The target was a DUF458 domain-containing protein from the Parcubacteria group, and the binder was a nanobody (VHH).

Target sequence: MYSFKTASGAPCATDDVIREIVAFINAAPEREHRVIIGTDSQEFHDHTADFVTAIVVHRKGNGGRYFWRRIEGGTFHQLRDRIMREVMLSLEVAKVVLERLKKESISSTWSFEIHADVGVNGPTKLLIQEVVGIIRANDFVVHTKPDSYAASKVADRHC

Starting nanobody: DVQLVESGGGLVQPGGSLRLSCAASGFTISSAAMGWFRQAPGKEREFIGAISWSDGGTYYAVSEKGRFTISRDNSKNTLYLQMNSLRPEDTAVYYCAARRSRFGSLETFFPPKYWGQGTLVTVSS

In silico complex, binder last:
């Protein structure tokens, strides 16, 4: 299905990611956990862009684990196309991960959300309603800037 | 050569229904991500929705959820857009678009690489 990497760069198939998330949540069942999907991109001088999709499990209070994949995305001449690619990358991964997690025995409170790298300040402000609308139309909770951090933090570490 | 040909457009009254077809040639629709866009006069092209072949899931723009349905027929290599409860503001040229991807995944759909010529839908009394 998908091939991810751990924070240390070790390969991690989708099934391994699910097992690690479940194990992380079940290791502290008295705590609240959030599972977060997000994608961020970096445009290069030649108008090509790379995309990093992150899966984050965050334990309330402190702590988390993350998994990531990088995809070379080709050439983009319009910001809207690059942002829509981010949205679709997140949506497809989120559908798979959520469906898999719902089948697991998880003994504590957890939530699932998508972080979209758009905000009222910056070049993506005109796209906010469209991006939020699409994510919500597909039955996901969405957070935008400044409350979205998962993909940008992971992309910063692995770019 | 890859080709997308839309058909089924025309004049329809408000409240009516219409089914658009997008016949694909030069590739198998299970090897591509596919979707629908529209462009009303004087407006930018608008995303309507897309279908992932790998999981069969559909992804819609908010304003079209519940009125529009995307489907496919492998035996005819054809993508469909069923439009119900049509309104005058749905008047636009409707485009089918595609991008090859492994197992029809939507990961790389934007921007689409292949576009049809469009089919005009006019909703008016």
């Amino acid at each position: 299905m998908y091939s991810f990497k751990t924070a240390s760069g070790a390969p991690c198939a989708t099934d391994d990611v699910i097992r690690e998330i479940v194990a992380f949540i079940n290791a502290a069942p008295e705590r609240e956990h959030r599972v977060i999907i997000g994608t961020d991109s970096q445009e290069f001088h030649d108008h090509t862009a790379d995309f990093v999709t992150a899966i984050v499990v965050h334990r309330k209070g402190n702590g988390g684990r993350y998994f990531w994949r990088r995809i070379e995305g080709g050439t983009f001449h319009q910001l809207r196309d690059r942002i829509m690619r981010e949205v679709m990358l997140s949506l497809e991964v989120a559908k798979v991960v959520l469906e898999r997690l719902k089948k697991e025995s998880i003994s504590s409170t957890w939530s699932f959300e998508i972080h979209a790298d758009v905000g009222v300040n910056g070049p993506t402000k005109l796209l906010i309603q469209e991006v939020v609308g699409i994510i919500r139309a597909n039955d996901f909770v969405v957070h935008t800037k400044p409350d979205s951090y998962a993909a940008s933090k992971v992309a910063d570490r692995h770019c | 050569d890859v080709q997308l040909v839309e058909s089924g457009g025309g004049l329809v009254q408000p409240g009516g229904s219409l089914r658009l077809s997008c016949a694909a040639s030069g590739f198998t629709i299970s090897s591509a991500a596919m979707g629908w866009f529209r462009q009303a006069p004087g407006k930018e092209r608008e995303f309507i929705g897309a279908i992932s072949w790998s999981d069969g899931g559909t992804y819609y723009a908010v304003s079209e959820k519940g009125r529009f349905t995307i489907s496919r027929d492998n035996s005819k290599n054809t993508l469909y857009l069923q439009m119900n409860s049509l309104r005058p503001e749905d008047t636009a040229v409707y485009y089918c678009a595609a991008r090859r991807s492994r197992f029809g995944s939507l990961e790389t759909f934007f921007p689409p690489k292949y576009w049809g010529q469009g089919t005009l839908v006019t909703v008016s009394s």

The target site was mostly helical, with hydrophobic Met84, Met88, Leu89, Leu91 and Ile134 among charged Asp81, Arg85, Glu92 and Lys95. A strand contributed Arg69 and a loop Phe76. Numbering is sequential along each chain and follows no antibody scheme. All structures and binding effects were predicted by computation; none was measured. Each round modified the parent, the best design up to that point.

## Round 1: G57S

G57S was predicted to be detrimental. Binder Gly57, in CDR2, had only grazed target Lys95, and the serine variant could not be placed reliably on the target. So slight a contact did not explain the loss.

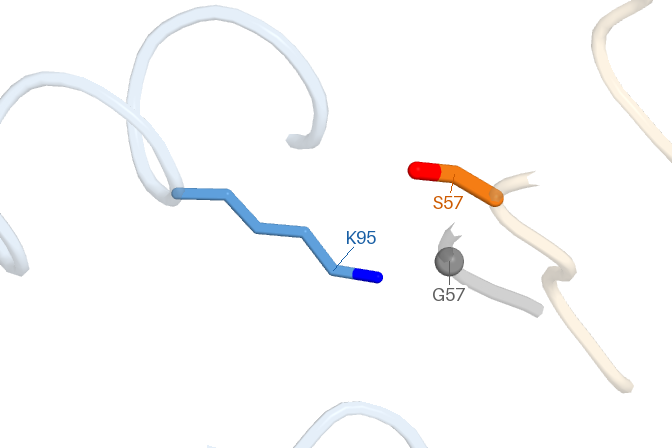
G57S near target Lys95, with the old side chain gray, the new one orange and target residues blue. These views use one predicted model apiece and draw its polar contacts as dashes; some don't hold up in repeat predictions, and the text doesn't count them.

## Round 2: F110L

With F110L applied, predicted binding went down. Binder Phe110, in CDR3, had rested against target Met84, Arg85 and Met88, its backbone hydrogen-bonded to that arginine. The variant's placement was uncertain, perhaps because leucine covers less of this patch than an aromatic ring.

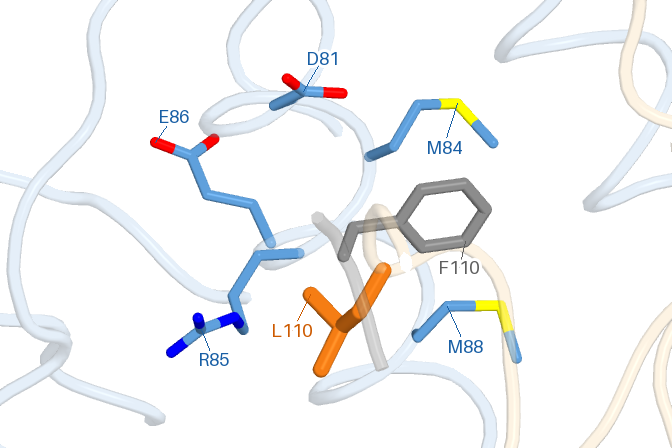
F110L overlaid on the parent pose, with target Met84, Arg85 and Met88.

## Round 3: E107I/P111G

Following E107I/P111G, the complex was predicted to be less stable. In CDR3, binder Glu107 had formed a salt bridge with target Arg69 and touched Leu89, despite the nearby like charge of Glu92. Binder Pro111 had lain against target Phe76 and Asp81. No dependable arrangement emerged, and either the lost charge or a looser backbone could have been responsible.

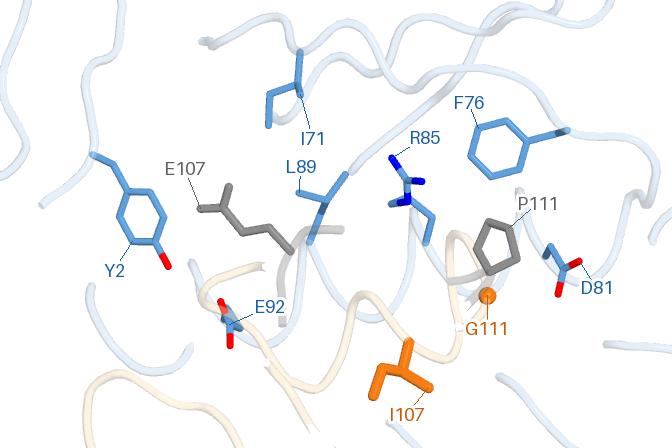
E107I/P111G overlaid on the parent pose, with target Phe76, Asp81 and Leu89.

## Round 4: T108D

Against the parent, T108D roughly tied on predicted affinity and was not kept. Binder Thr108, in CDR3, had leaned on target Arg85, whereas aspartate only brushed it and formed no salt bridge. Target Glu92 exchanged a hydrogen bond with binder Ser52 for one with the backbone of binder Glu107.

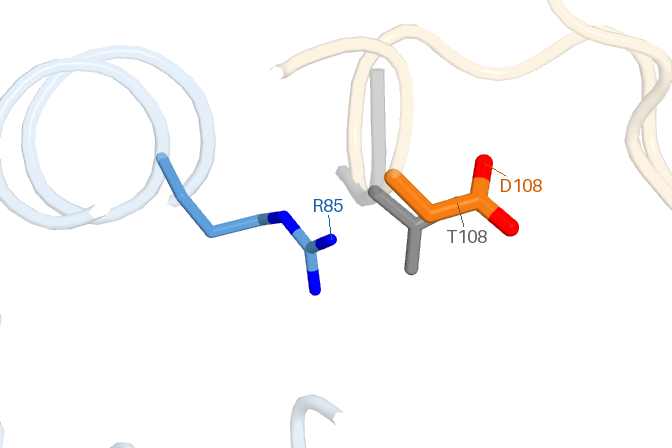
T108D beside target Arg85.

## Round 5: G57S/F110W

When G57S/F110W was made, predicted binding improved, and the variant became the parent. Binder Ser57 made no lasting contact. Binder Trp110 retained contact with target Met84 and Met88 and the backbone bond to Arg85, reached Arg80, and hydrogen-bonded to Asp81. Elsewhere, binder Ser52 lost its bond to target Glu92, and binder Leu106 left target Met88. Since G57S alone had been unfavorable, the gain pointed to tryptophan, plausibly through its broader ring and hydrogen-bond donor.

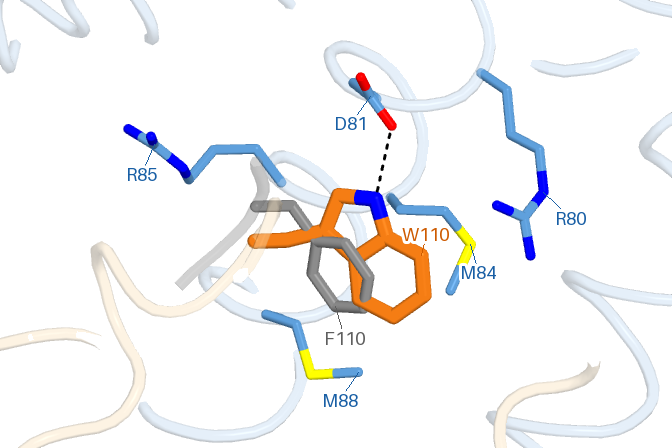
F110W with target Arg80, Asp81, Met84, Arg85 and Met88.

## Round 6: T108A/W110L

The computed verdict on T108A/W110L was strongly detrimental. The binding geometry became uncertain. Binder Thr108 had only skimmed target Arg85 in this parent, so the extensive contacts of binder Trp110 seemed the likelier loss.

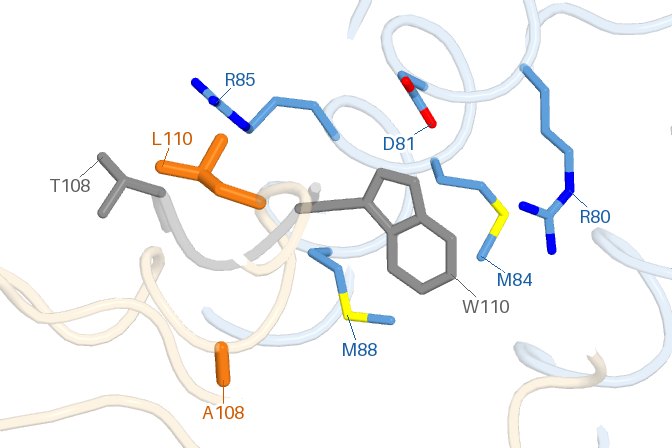
T108A/W110L overlaid on the parent pose, with target Asp81, Met84 and Arg85.

## Round 7: W110H/P111K

With W110H/P111K applied, predicted binding fell steeply. Both replaced residues had contacted target Asp81, and the variant found no clear placement. Lysine might have complemented that acid, but any such benefit apparently did not offset the smaller ring or the loss of proline's rigidity.

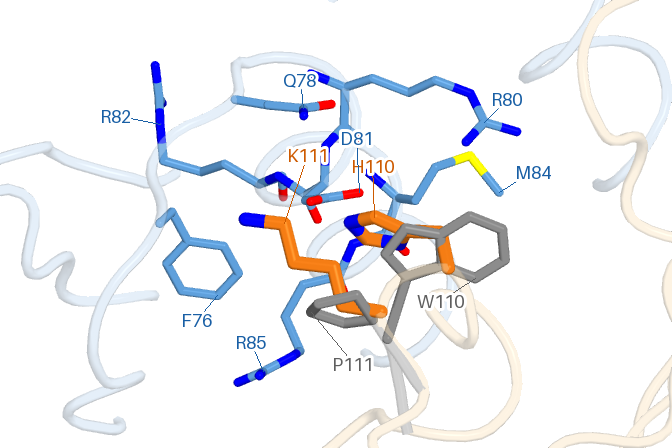
W110H/P111K overlaid on the parent pose, with target Phe76, Asp81 and Met84.

## Round 8: S52H/E107Q

Following S52H/E107Q, the modelled complex was much less stable. Binder Ser52, in CDR2, had lightly touched target Glu92, while binder Glu107 had paired with target Arg69. Histidine adds bulk and glutamine cannot form a salt bridge, but the uncertain structure did not distinguish these effects.

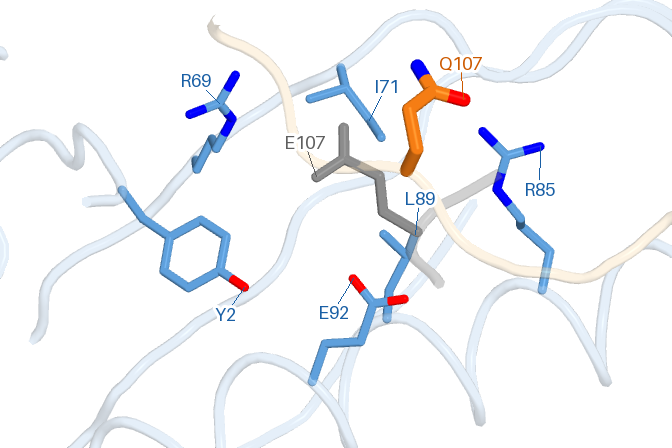
E107Q with target Tyr2, Arg69, Leu89 and Glu92.

## Round 9: E107L/P111K

Against the parent, E107L/P111K lost heavily on predicted affinity. As in round 3, the binder gave up both its charged partner for target Arg69 and its proline beside target Asp81. Replacement contacts could not be assigned.

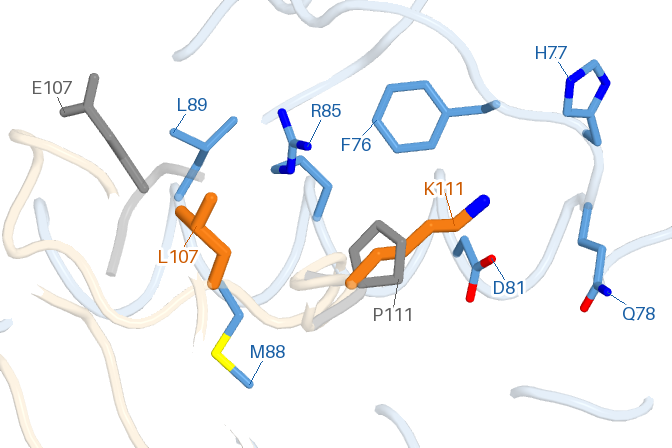
E107L/P111K overlaid on the parent pose, with target Phe76, Asp81 and Leu89.

## Round 10: E107A/W110F

E107A/W110F was expected to compromise binding severely. Alanine cannot pair with target Arg69, and phenylalanine lacks the donor that had bonded to target Asp81. The variant had no trustworthy placement, and neither change was isolated.

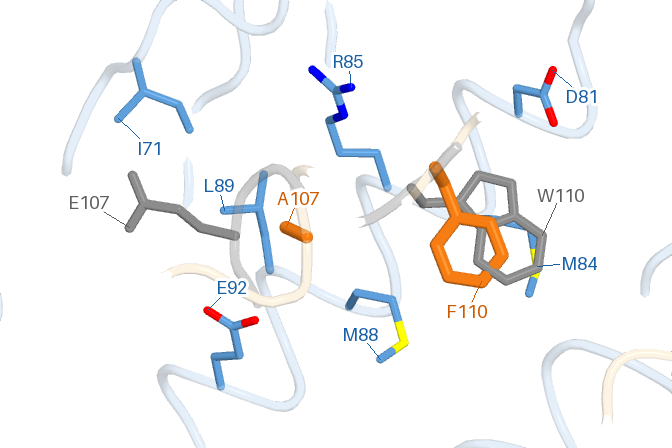
E107A/W110F with target Asp81, Met84, Met88 and Glu92.

## Round 11: W110L

W110L alone was computed to be strongly detrimental. Its interface was poorly defined, and this change was enough to account for round 6. Together with round 2, it suggested that the patch around target Met84 and Met88 favored a flat aromatic face over a branched aliphatic chain.

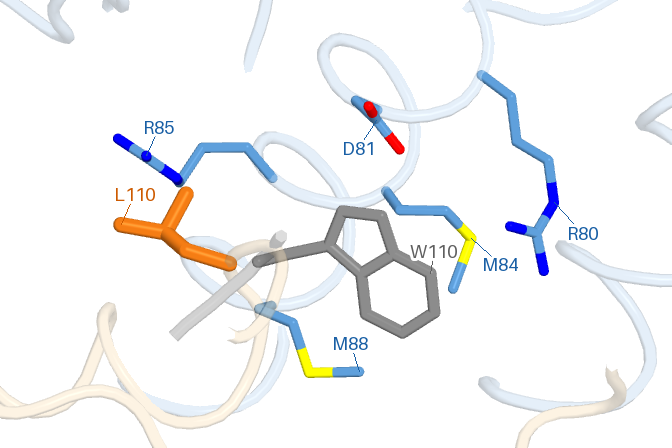
W110L overlaid on the parent pose, with target Asp81, Met84 and Met88.

## Round 12: S105I/L106Y

With S105I/L106Y applied, predicted binding dropped sharply. Both CDR3 residues had bordered target Glu92, binder Ser105 marginally and binder Leu106 through a backbone hydrogen bond. Larger side chains may have crowded the loop, although the model was too uncertain to show this.

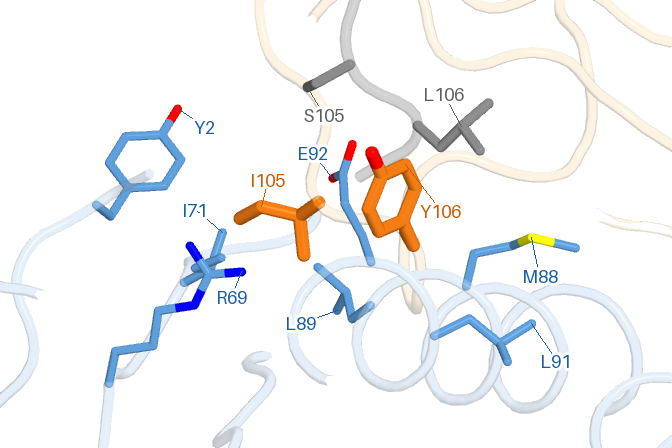
S105I/L106Y overlaid on the parent pose, with target Met88, Leu89 and Glu92.

## Round 13: E107F/W110F

Following E107F/W110F, the complex was predicted to be far less stable. The groups that had bonded to target Arg69 and Asp81 were again removed together, and no reliable geometry resulted. A large hydrophobic residue at binder position 107 thus did not rescue the combination seen in round 10.

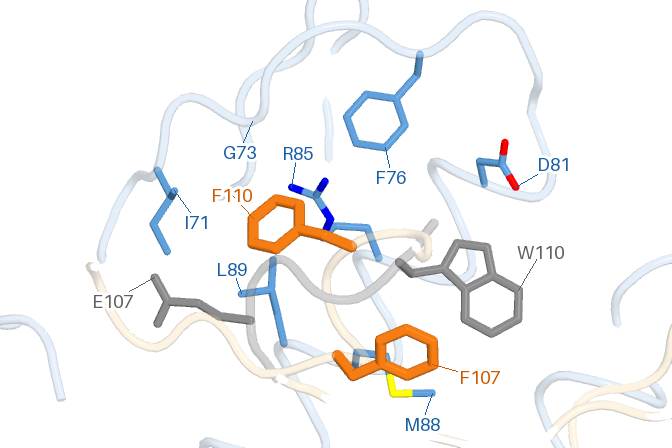
E107F/W110F overlaid on the parent pose, with target Ile71, Asp81 and Leu89.

## Round 14: Y59L/P111A

Against the parent, Y59L/P111A lost by a wide margin on computed affinity. Binder Tyr59, in CDR2, had contacted target Leu91, Glu92, Lys95 and Asn138, while binder Pro111 had met target Asp81. Two separate parts of the interface changed at once, and the new contacts remained unresolved.

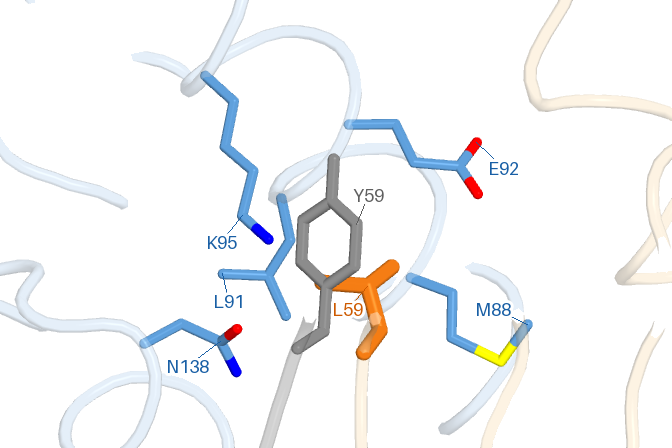
Y59L with target Met88, Leu91, Glu92, Lys95 and Asn138.

## Round 15: Y59L

When Y59L was made alone, predicted binding improved, and the change was carried forward. Binder Leu59 settled against target Met88 and Leu91, trading tyrosine's largely polar neighbors for what was probably a better hydrophobic fit. Binder Glu107 also gained packing against target Glu92. This result implicated P111A in the loss in round 14, possibly because proline held CDR3 in shape.

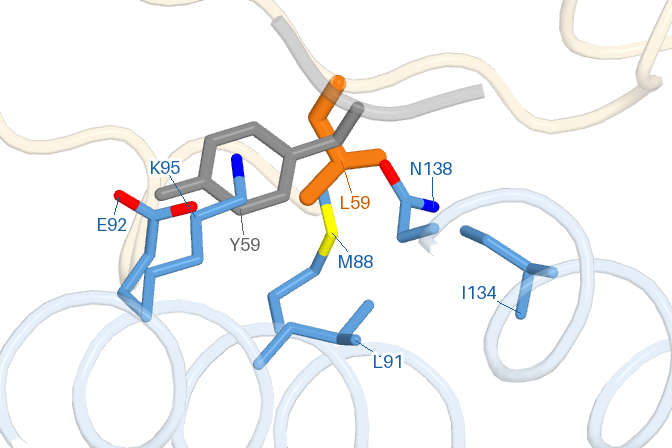
Y59L with target Met88, Leu91, Ile134 and Asn138.

## Round 16: L106R

L106R was predicted to be strongly detrimental. Binder Leu106 had rested against target Glu92, yet offering that acid an opposite charge left the binding mode undefined. Arginine may have been too long, or repelled by target Arg85 or Lys95.

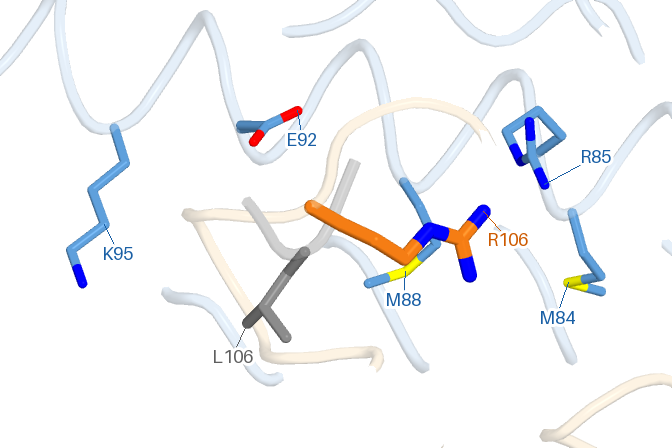
L106R with target Arg85, Met88, Glu92 and Lys95.

## Round 17: W53G/W110F

With W53G/W110F applied, predicted binding went up, and both changes were kept. Binder position 53, in CDR2, had no persistent target contact before or after. Binder Phe110 gave up target Arg80 and Asp81 but retained Met84, Met88 and the backbone bond to Arg85, while binder Leu59 gained contact with target Asn138. These contacts did not clearly explain the gain, and neither change could be credited alone. Because phenylalanine was tolerated here, the losses in rounds 10 and 13 may have owed more to replacing binder Glu107.

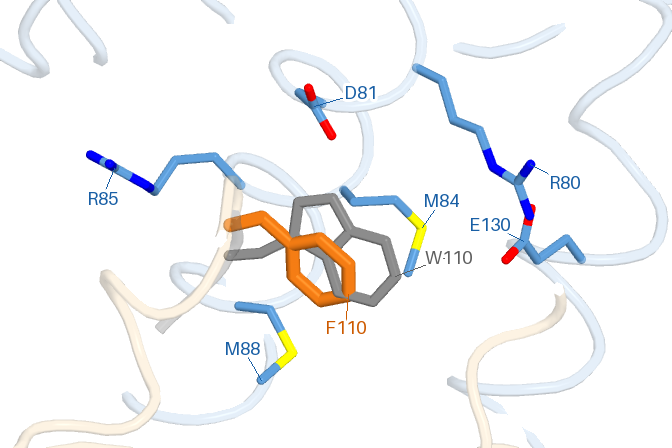
W110F with target Asp81, Met84, Arg85 and Met88.

## Best design and site preferences

The round 17 variant was the best overall, with a confidently modelled interface and far better predicted binding than the start. It differed from the start by W53G/G57S/Y59L, position 110 having returned to phenylalanine.

Final nanobody: DVQLVESGGGLVQPGGSLRLSCAASGFTISSAAMGWFRQAPGKEREFIGAISGSDGSTLYAVSEKGRFTISRDNSKNTLYLQMNSLRPEDTAVYYCAARRSRFGSLETFFPPKYWGQGTLVTVSS

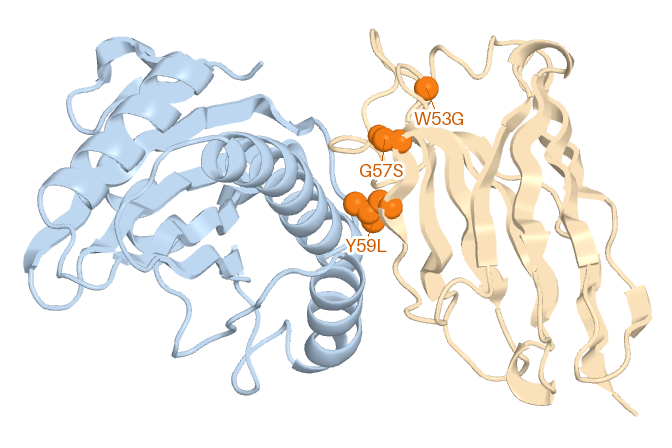
The final complex, with the target pale blue, the binder pale orange and side chains differing from the start as orange spheres.

The predictions favored hydrophobic cover on both sides of target Met88: leucine at binder position 59, reaching target Leu91, and phenylalanine or tryptophan at binder position 110, reaching target Met84. They also favored binder Pro111 against target Phe76 and Asp81, and binder Leu106 beside target Glu92. Binder Glu107 appeared worth keeping for its salt bridge to target Arg69, although it was never changed alone. The binder's framework Phe47 and Ala61 covered target Ile134 but were not varied.

The predictions disfavored leucine at binder position 110, arginine at 106, added bulk at 105 and 106 together, and replacement of Pro111. Binder Ser57, though retained, showed no predicted benefit of its own. No variant that introduced a charge near an opposite one on the target improved predicted binding.